# Antibody Fv variants against immunity protein 50

The target was immunity protein 50 of a polymorphic toxin system from Pseudomonadota.

Target sequence: MTLHFLDFDYSEDEEGTGTWDAMASVPTDRLPELLAEITALLDWAHTEFGALRGPVETGGLWDYDLQCERDGLPLLALGFDIHERQIHPRPQSQPQAWVTLTLSLSGGPAFAAAFVDRFGAT

Starting Fv, with the heavy chain (HC) and light chain (LC) each numbered sequentially: VH: QVQLVQSGAEVKKPGASVKVSCKASGYTFTDYVSHWVRQAPGQGLEWMGRIDLEVPQTHYAPRLQDRVTMTRDTSTSTVYMELSSLRSEDTAVYYCARKLNPEQEYWGQGTTVTVSS VL: DVVMTQSPLSLPVTLGQPASISCKSSQSLLNSFGKTKLNWFQQRPGQSPRRLIYEVSNRDSGVPDRFSGSGSGTDFTLKISRVEAEDVGVYYCMQGTQAPATFGQGTRLEIK

The predicted pose of the binder on its target:
Amino acid sequence: MTLHFLDFDYSEDEEGTGTWDAMASVPTDRLPELLAEITALLDWAHTEFGALRGPVETGGLWDYDLQCERDGLPLLALGFDIHERQIHPRPQSQPQAWVTLTLSLSGGPAFAAAFVDRFGAT
Amino acid sequence: QVQLVQSGAEVKKPGASVKVSCKASGYTFTDYVSHWVRQAPGQGLEWMGRIDLEVPQTHYAPRLQDRVTMTRDTSTSTVYMELSSLRSEDTAVYYCARKLNPEQEYWGQGTTVTVSS
Amino acid sequence: DVVMTQSPLSLPVTLGQPASISCKSSQSLLNSFGKTKLNWFQQRPGQSPRRLIYEVSNRDSGVPDRFSGSGSGTDFTLKISRVEAEDVGVYYCMQGTQAPATFGQGTRLEIK
């Protein structure tokens, strides 16, 4: 799958737990496309690894953090609703503003291999 | 009850290779990471790398990655560290370490490797 | 590589008195999930290293409660509330937040 908005920086701790960090800023009229990309990624992760989401220290295979920044407003935490398969809350912004979304993922070796296979190289 | 037992001391010439073993006993060989750390005489600790015991992945310290290989044999609960193209500066005690859970980390007794001409 | 700097490098302490060891990293050890993989190790004379503290402040199983860790970001401290004779040895901090894992130079604790 090709990502159009998110470009991830990767780092790895000494035990092999990886962290992927991406930030994307878009005008409000492009926000639906950015949310659709993030939704597709998080839907994939929940489909493949969802029962084991959480910190590796407690047996989790992966985790995520999604934050929304809009000028003059508090930072808004977003989540993926597994039943509706959508991001909530839906961020609102003025038509000519820009919105920044920050997505962080963490995962062990199994998640890292699957992530590279799904989104890497192509 | 948990023990990590390493192979015995080695004396090597420059340019040779050494392979150190680390066998676990007292628990089921499980899905943990094993680390190798070395300590030159009178010096501090240097992390050499890790081997993931569940997913066969390795990560080596950049200074060593051209010369170090870590492998495992799950049937004998043993991990191995091989260091090639030995130099006198590789003279050290080599330790293996494994984490059983967040609160417990075990270390082998150490293996002295002496590289002398 | 993340550089870990300990102070002091030599620490003579009177038996029963407290001891404090500082460790500083060349960059923050806090990752984007709020984890800080800063560990403390003890190496008694002639023995293998032993982990005392993991993730800044958590004691390993069997470590006496006179050992405590604290700190955040780039600055960390190991404290021993009352030094005992068996505490003689070298103490190392280590970061595991970013591979390769790196150790401080060590602090030699001795009873004076």

All structures and binding outcomes described here were predicted by computation rather than measured.

## Aspartate in place of HC Gln57

The binder was altered by aspartate in place of HC Gln57, a CDR-H2 residue that only grazed target Pro109. Its predicted grip tightened, and this variant replaced the starting design as the reference.

The aspartate packed against Pro109, although it lay near the like-charged target Glu12, and HC His35 lost a hydrogen bond to target Glu14. The closer packing may have outweighed these costs.

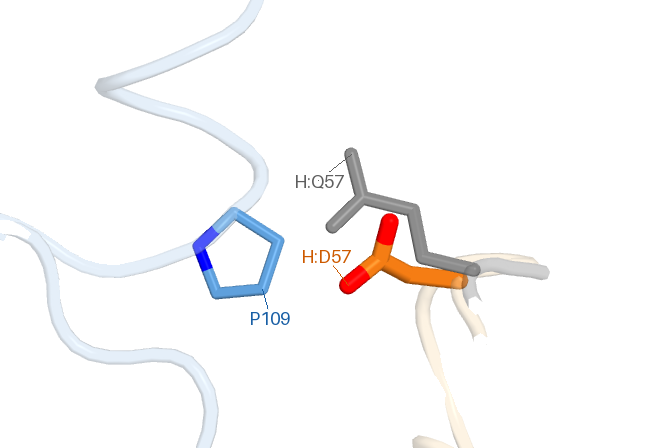
Aspartate (orange) in place of HC Gln57 (gray), with target Pro109 (blue). Each close-up shows one of several predicted models, with close polar atoms joined by dashes; only those that persist from model to model count as bonds in the text.

## Arginine in place of LC Lys35

In the reference, LC Lys35 of CDR-L1 made marginal contact with target Glu57. The effect of arginine in its place on predicted binding was positive, and the substitution was carried forward.

The arginine packed against Glu57 and formed a salt bridge with it, as LC Lys37 now did too, while LC Glu55 no longer lay close to that target carboxylate. The broader guanidinium group probably helped seat Glu57 among positive charges.

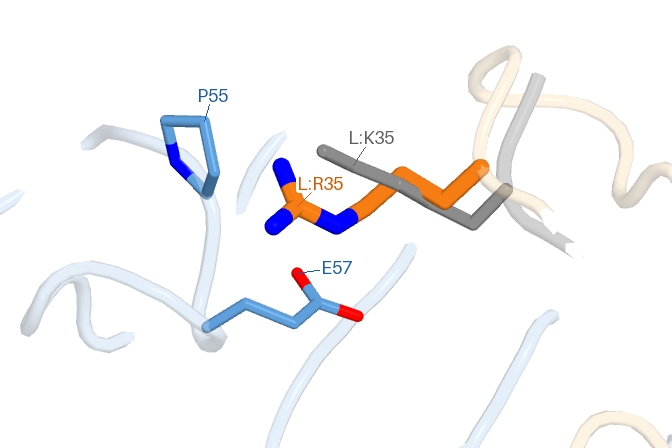
Arginine in place of LC Lys35, with target Pro55 and Glu57.

## Histidine in place of LC Gly96

Histidine was placed at LC Gly96 in CDR-L3, whose backbone was hydrogen-bonded to that of target Glu14. Predicted binding was greatly weakened relative to the reference, which was retained.

The variant could not be placed reliably on the target, so its contacts were unknown. A bulky ring may have crowded the close approach of the backbones or disturbed a loop shape that glycine allowed.

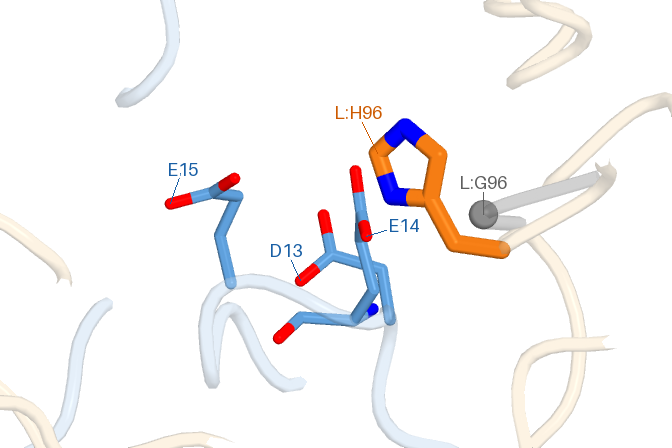
Histidine in place of LC Gly96, overlaid on the reference pose, with target Asp13, Glu14 and Glu15.

## Asparagine in place of HC Asp31

HC Asp31 in CDR-H1 had no consistent contact with the target. The prediction was that asparagine in its place would leave binding about the same, and the reference stood.

The asparagine only brushed target Glu15. This position was probably too peripheral for removal of its negative charge to matter.

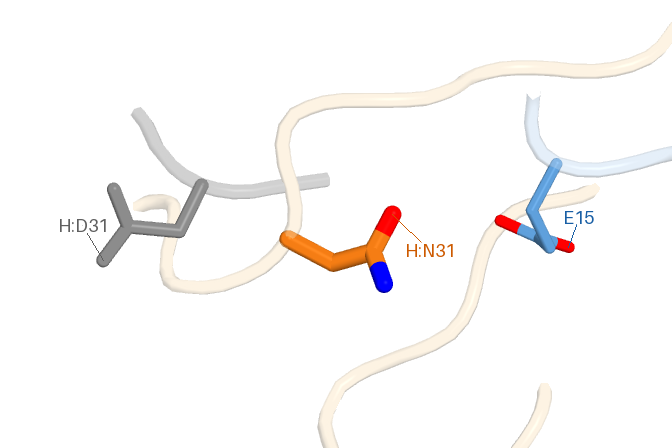
Asparagine in place of HC Asp31, with the reference binder overlaid on the new pose and target Glu15 shown.

## Tryptophan in place of LC Phe33

LC Phe33 in CDR-L1 lay against target Thr19, Asp63, Tyr64, Ser104, Leu105 and Ser106, all in strands. With tryptophan in its place, the binder's modelled grip loosened, and phenylalanine was kept.

Tryptophan retained that packing, reached target Asp65 and hydrogen-bonded to the Leu105 backbone. However, LC Lys37 lost its packing and salt bridge with target Glu57. The larger ring may have shifted the loop, gaining local contact at a neighbour's expense.

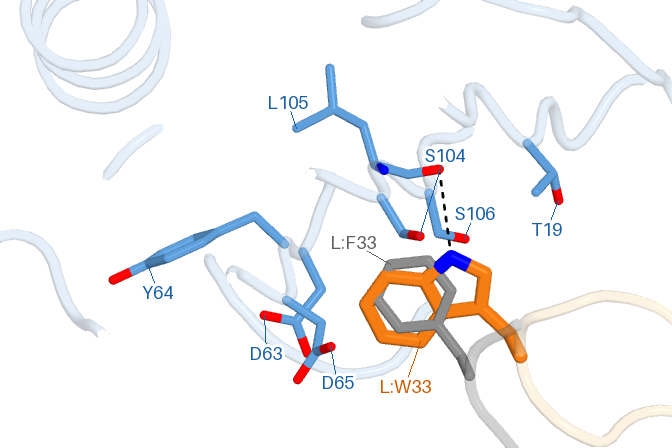
Tryptophan in place of LC Phe33, with target Thr19, Asp63 to Asp65 and Ser104 to Ser106.

## Lysine in place of LC Gly96

This variant carried lysine in place of LC Gly96, the backbone partner of target Glu14. The effect on computed binding was strongly negative, and the reference was unchanged.

No dependable model of the complex emerged. Although a positive charge would complement the nearby target acids, there was probably too little room for the side chain carrying it.

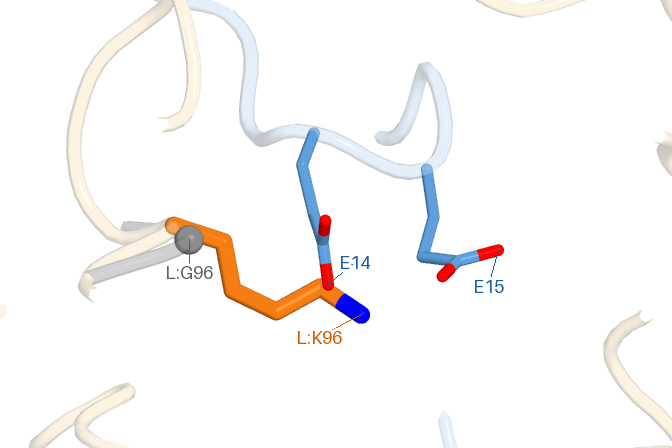
Lysine in place of LC Gly96, overlaid on the reference pose, with target Glu14 and Glu15.

## Lysine in place of HC His35

HC His35 in CDR-H1 rested against target Glu14 and hydrogen-bonded to target Glu15. With lysine in its place, predicted binding improved, and the variant became the reference.

The lysine formed a salt bridge with Glu14, which also gained packing and a hydrogen bond from framework residue HC Trp47. HC His59 gained packing against target Glu12, while HC Arg50 lost its packing against Glu15. A full positive charge likely suited Glu14 better than a mostly neutral histidine did.

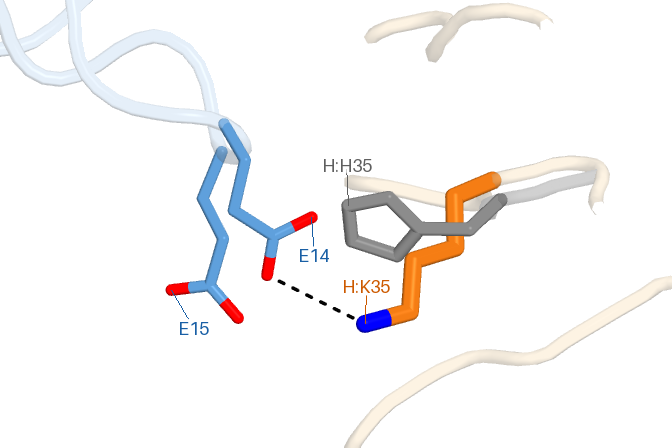
Lysine in place of HC His35, with target Glu14 and Glu15.

## Asparagine in place of HC His59

HC His59 in CDR-H2 packed against target Glu12 and hydrogen-bonded to it. Asparagine in its place was predicted to bring no appreciable change in binding and was not adopted.

Both interactions persisted, suggesting that an amide could serve this carboxylate about as well as an imidazole.

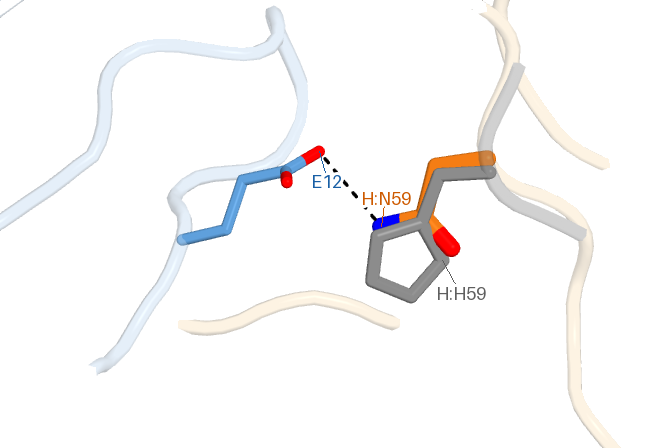
Asparagine in place of HC His59, with target Glu12.

## Lysine in place of HC Arg50

The binder received lysine in place of HC Arg50, a CDR-H2 residue salt-bridged to target Glu12. Its predicted hold loosened sharply, and arginine was retained.

The variant had no well-defined position on the target. Because the charge was conserved, the loss suggested a need for arginine's reach or the hydrogen-bonding geometry of its flat guanidinium group.

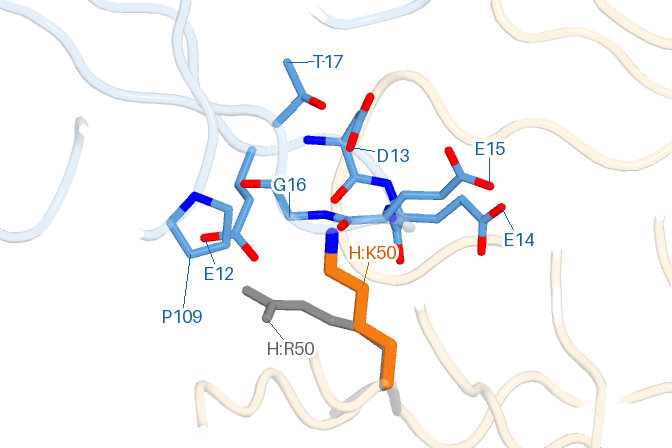
Lysine in place of HC Arg50, overlaid on the reference pose, with target Glu12 to Thr17 and Pro109.

## Glutamine in place of HC Val55

HC Val55 in CDR-H2 sat against Pro109 and Ala110 in a target helix. The effect of glutamine in its place on predicted binding was essentially neutral, so the reference stood.

Glutamine kept the packing against Pro109 but not Ala110. This patch apparently did not require a strictly hydrophobic partner.

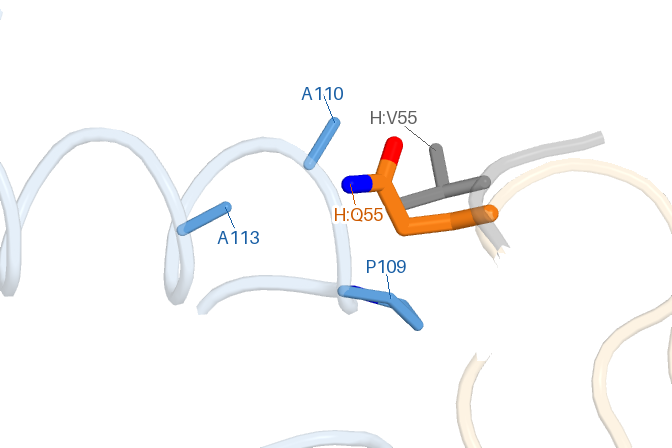
Glutamine in place of HC Val55, with target Pro109, Ala110 and Ala113.

## Histidine in place of LC Phe33

Histidine took the place of LC Phe33, which covered the target strands around Thr19, Tyr64 and Leu105. Modelled binding was weakened relative to the reference, and the substitution was dropped.

Histidine hydrogen-bonded to target Ser104 and the Leu105 backbone, and LC Ser32 also gained a hydrogen bond to Ser104. Packing against target Thr19 and Asp63 was lost. The added polar bonds apparently did not compensate for the smaller ring's reduced coverage.

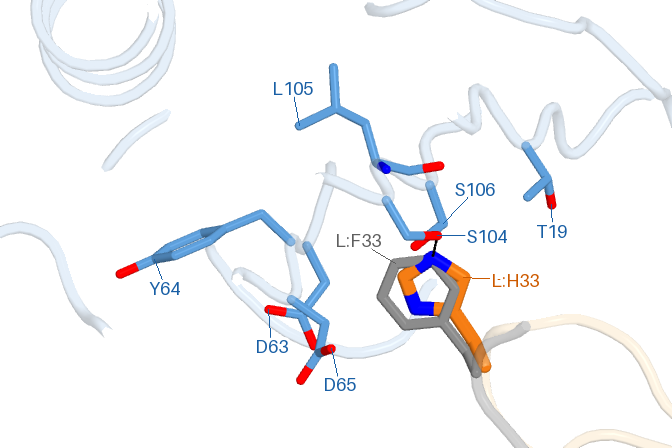
Histidine in place of LC Phe33, with target Thr19, Asp63 to Asp65 and Ser104 to Ser106.

## Histidine in place of LC Thr97

LC Thr97 in CDR-L3 made only glancing contact with target Glu12 and Asp13. Computation indicated that histidine in its place would leave binding much as it was, and threonine was kept.

Histidine touched the same residues just as lightly, so neither side chain appeared to contribute much.

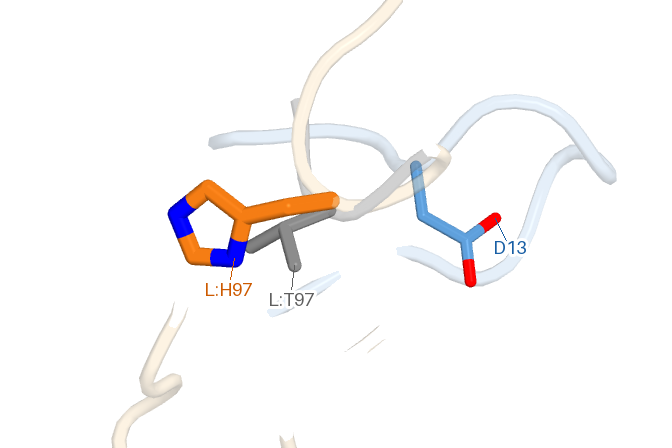
Histidine in place of LC Thr97, with target Asp13.

## Asparagine in place of HC Arg50

The binder was altered by asparagine in place of HC Arg50, the salt-bridge partner of target Glu12. Its expected grip became far looser, and the reference was retained.

Asparagine hydrogen-bonded to the backbone of target Glu14 instead of pairing with Glu12. Glu14 also lost its salt bridge with HC Lys35 and its contacts with HC Trp47. Together with the lysine result, this suggested that arginine both reached Glu12 and helped position the target's acidic segment for other partners.

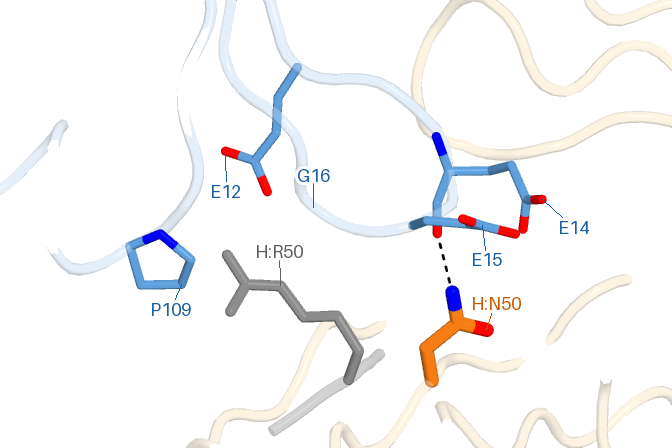
Asparagine in place of HC Arg50, with target Glu12, Glu14, Glu15, Gly16 and Pro109.

## Arginine in place of LC Gly96

Arginine was introduced in place of LC Gly96, which met target Glu14 backbone to backbone. The effect on predicted binding was severely negative, and glycine was kept.

Arginine preserved the backbone bond, formed salt bridges with target Asp13, Glu14 and Glu15, and packed against both glutamates. HC Lys35 gained contacts with those glutamates, while HC Trp47 lost its hydrogen bond to Glu14. These largely favorable contacts did not explain the result. As with histidine and lysine, crowding or loop strain was a plausible cause.

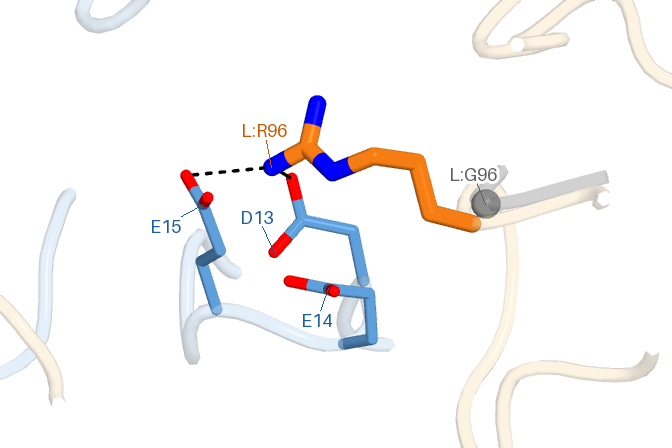
Arginine in place of LC Gly96, with target Asp13, Glu14 and Glu15.

## Isoleucine in place of HC Asp52

HC Asp52 in CDR-H2 lay against target Pro109. With isoleucine in its place, computed binding was about level with the reference, which remained in use.

Isoleucine also packed against Pro109, suggesting that this contact depended little on charge or polarity.

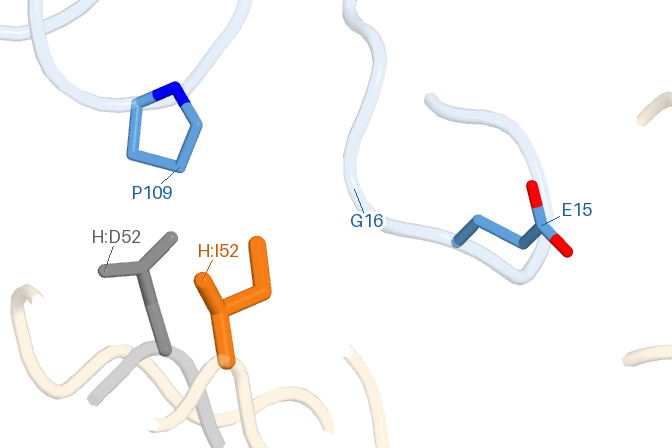
Isoleucine in place of HC Asp52, with target Glu15, Gly16 and Pro109.

## Isoleucine in place of LC Phe33

The ring of LC Phe33 spanned target Thr19, Asp63, Tyr64 and Ser104 to Ser106. Isoleucine in its place was predicted to cause a large loss of binding and was not adopted.

Only the packing against Ser106 survived. Hydrophobicity alone seemed insufficient, probably because a short, branched side chain could not cover the strands as a flat ring did.

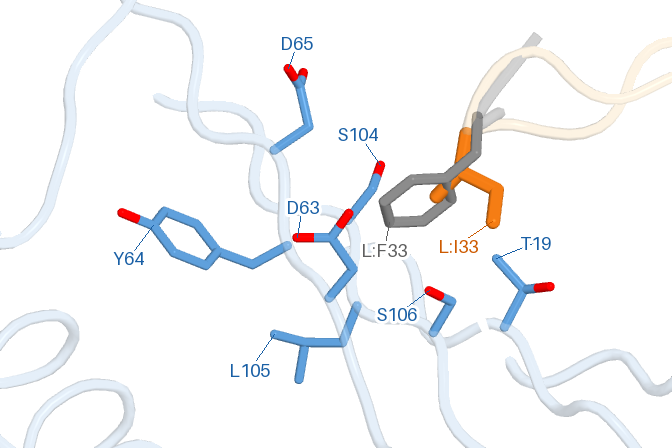
Isoleucine in place of LC Phe33, with target Thr19, Asp63 to Asp65 and Ser104 to Ser106.

## Final design and target preferences

The best design combined aspartate in place of HC Gln57, arginine in place of LC Lys35 and lysine in place of HC His35. Its predicted binding was far better than that of the starting design, and its interface was modelled with confidence.

Final Fv: VH: QVQLVQSGAEVKKPGASVKVSCKASGYTFTDYVSKWVRQAPGQGLEWMGRIDLEVPDTHYAPRLQDRVTMTRDTSTSTVYMELSSLRSEDTAVYYCARKLNPEQEYWGQGTTVTVSS VL: DVVMTQSPLSLPVTLGQPASISCKSSQSLLNSFGRTKLNWFQQRPGQSPRRLIYEVSNRDSGVPDRFSGSGSGTDFTLKISRVEAEDVGVYYCMQGTQAPATFGQGTRLEIK

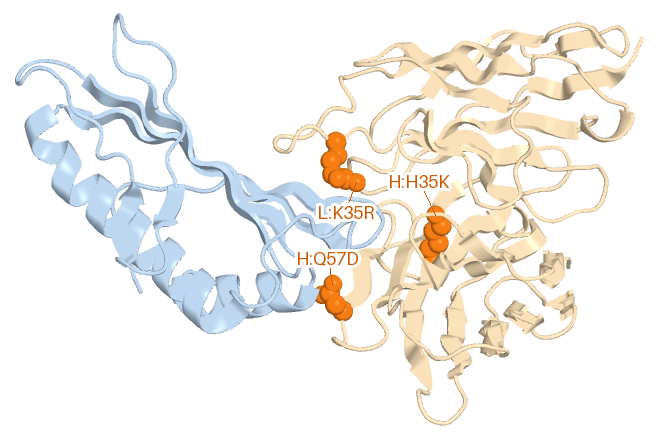
The final complex, with the target in pale blue, the binder in pale orange and the side chains that differ from the start as orange spheres.

The predictions favored well-placed positive charges against the target's acidic residues. HC Arg50 paired with target Glu12, HC Lys35 with Glu14 and HC Lys99 with Glu15. LC Lys37 bridged target Asp13 and Glu57, and LC Arg35 also engaged Glu57. The backbones of LC Gly96 and Ala99 bonded to those of target Glu14 and Glu12, respectively, while LC Phe33 covered the target's strands.

The HC residues facing target Pro109 were more tolerant: aspartate was favored over glutamine at 57, but the substitutions at 52 and 55 made little predicted difference. The same held for those at HC 31, HC 59 and LC 97.

Overall, the predictions favored arginine at HC 50 and LC 35, lysine at HC 35, glycine at LC 96 and phenylalanine at LC 33. They argued against a shorter side chain at HC 50 or added bulk at LC 96, even when positively charged, and against a larger, more polar or non-aromatic residue at LC 33.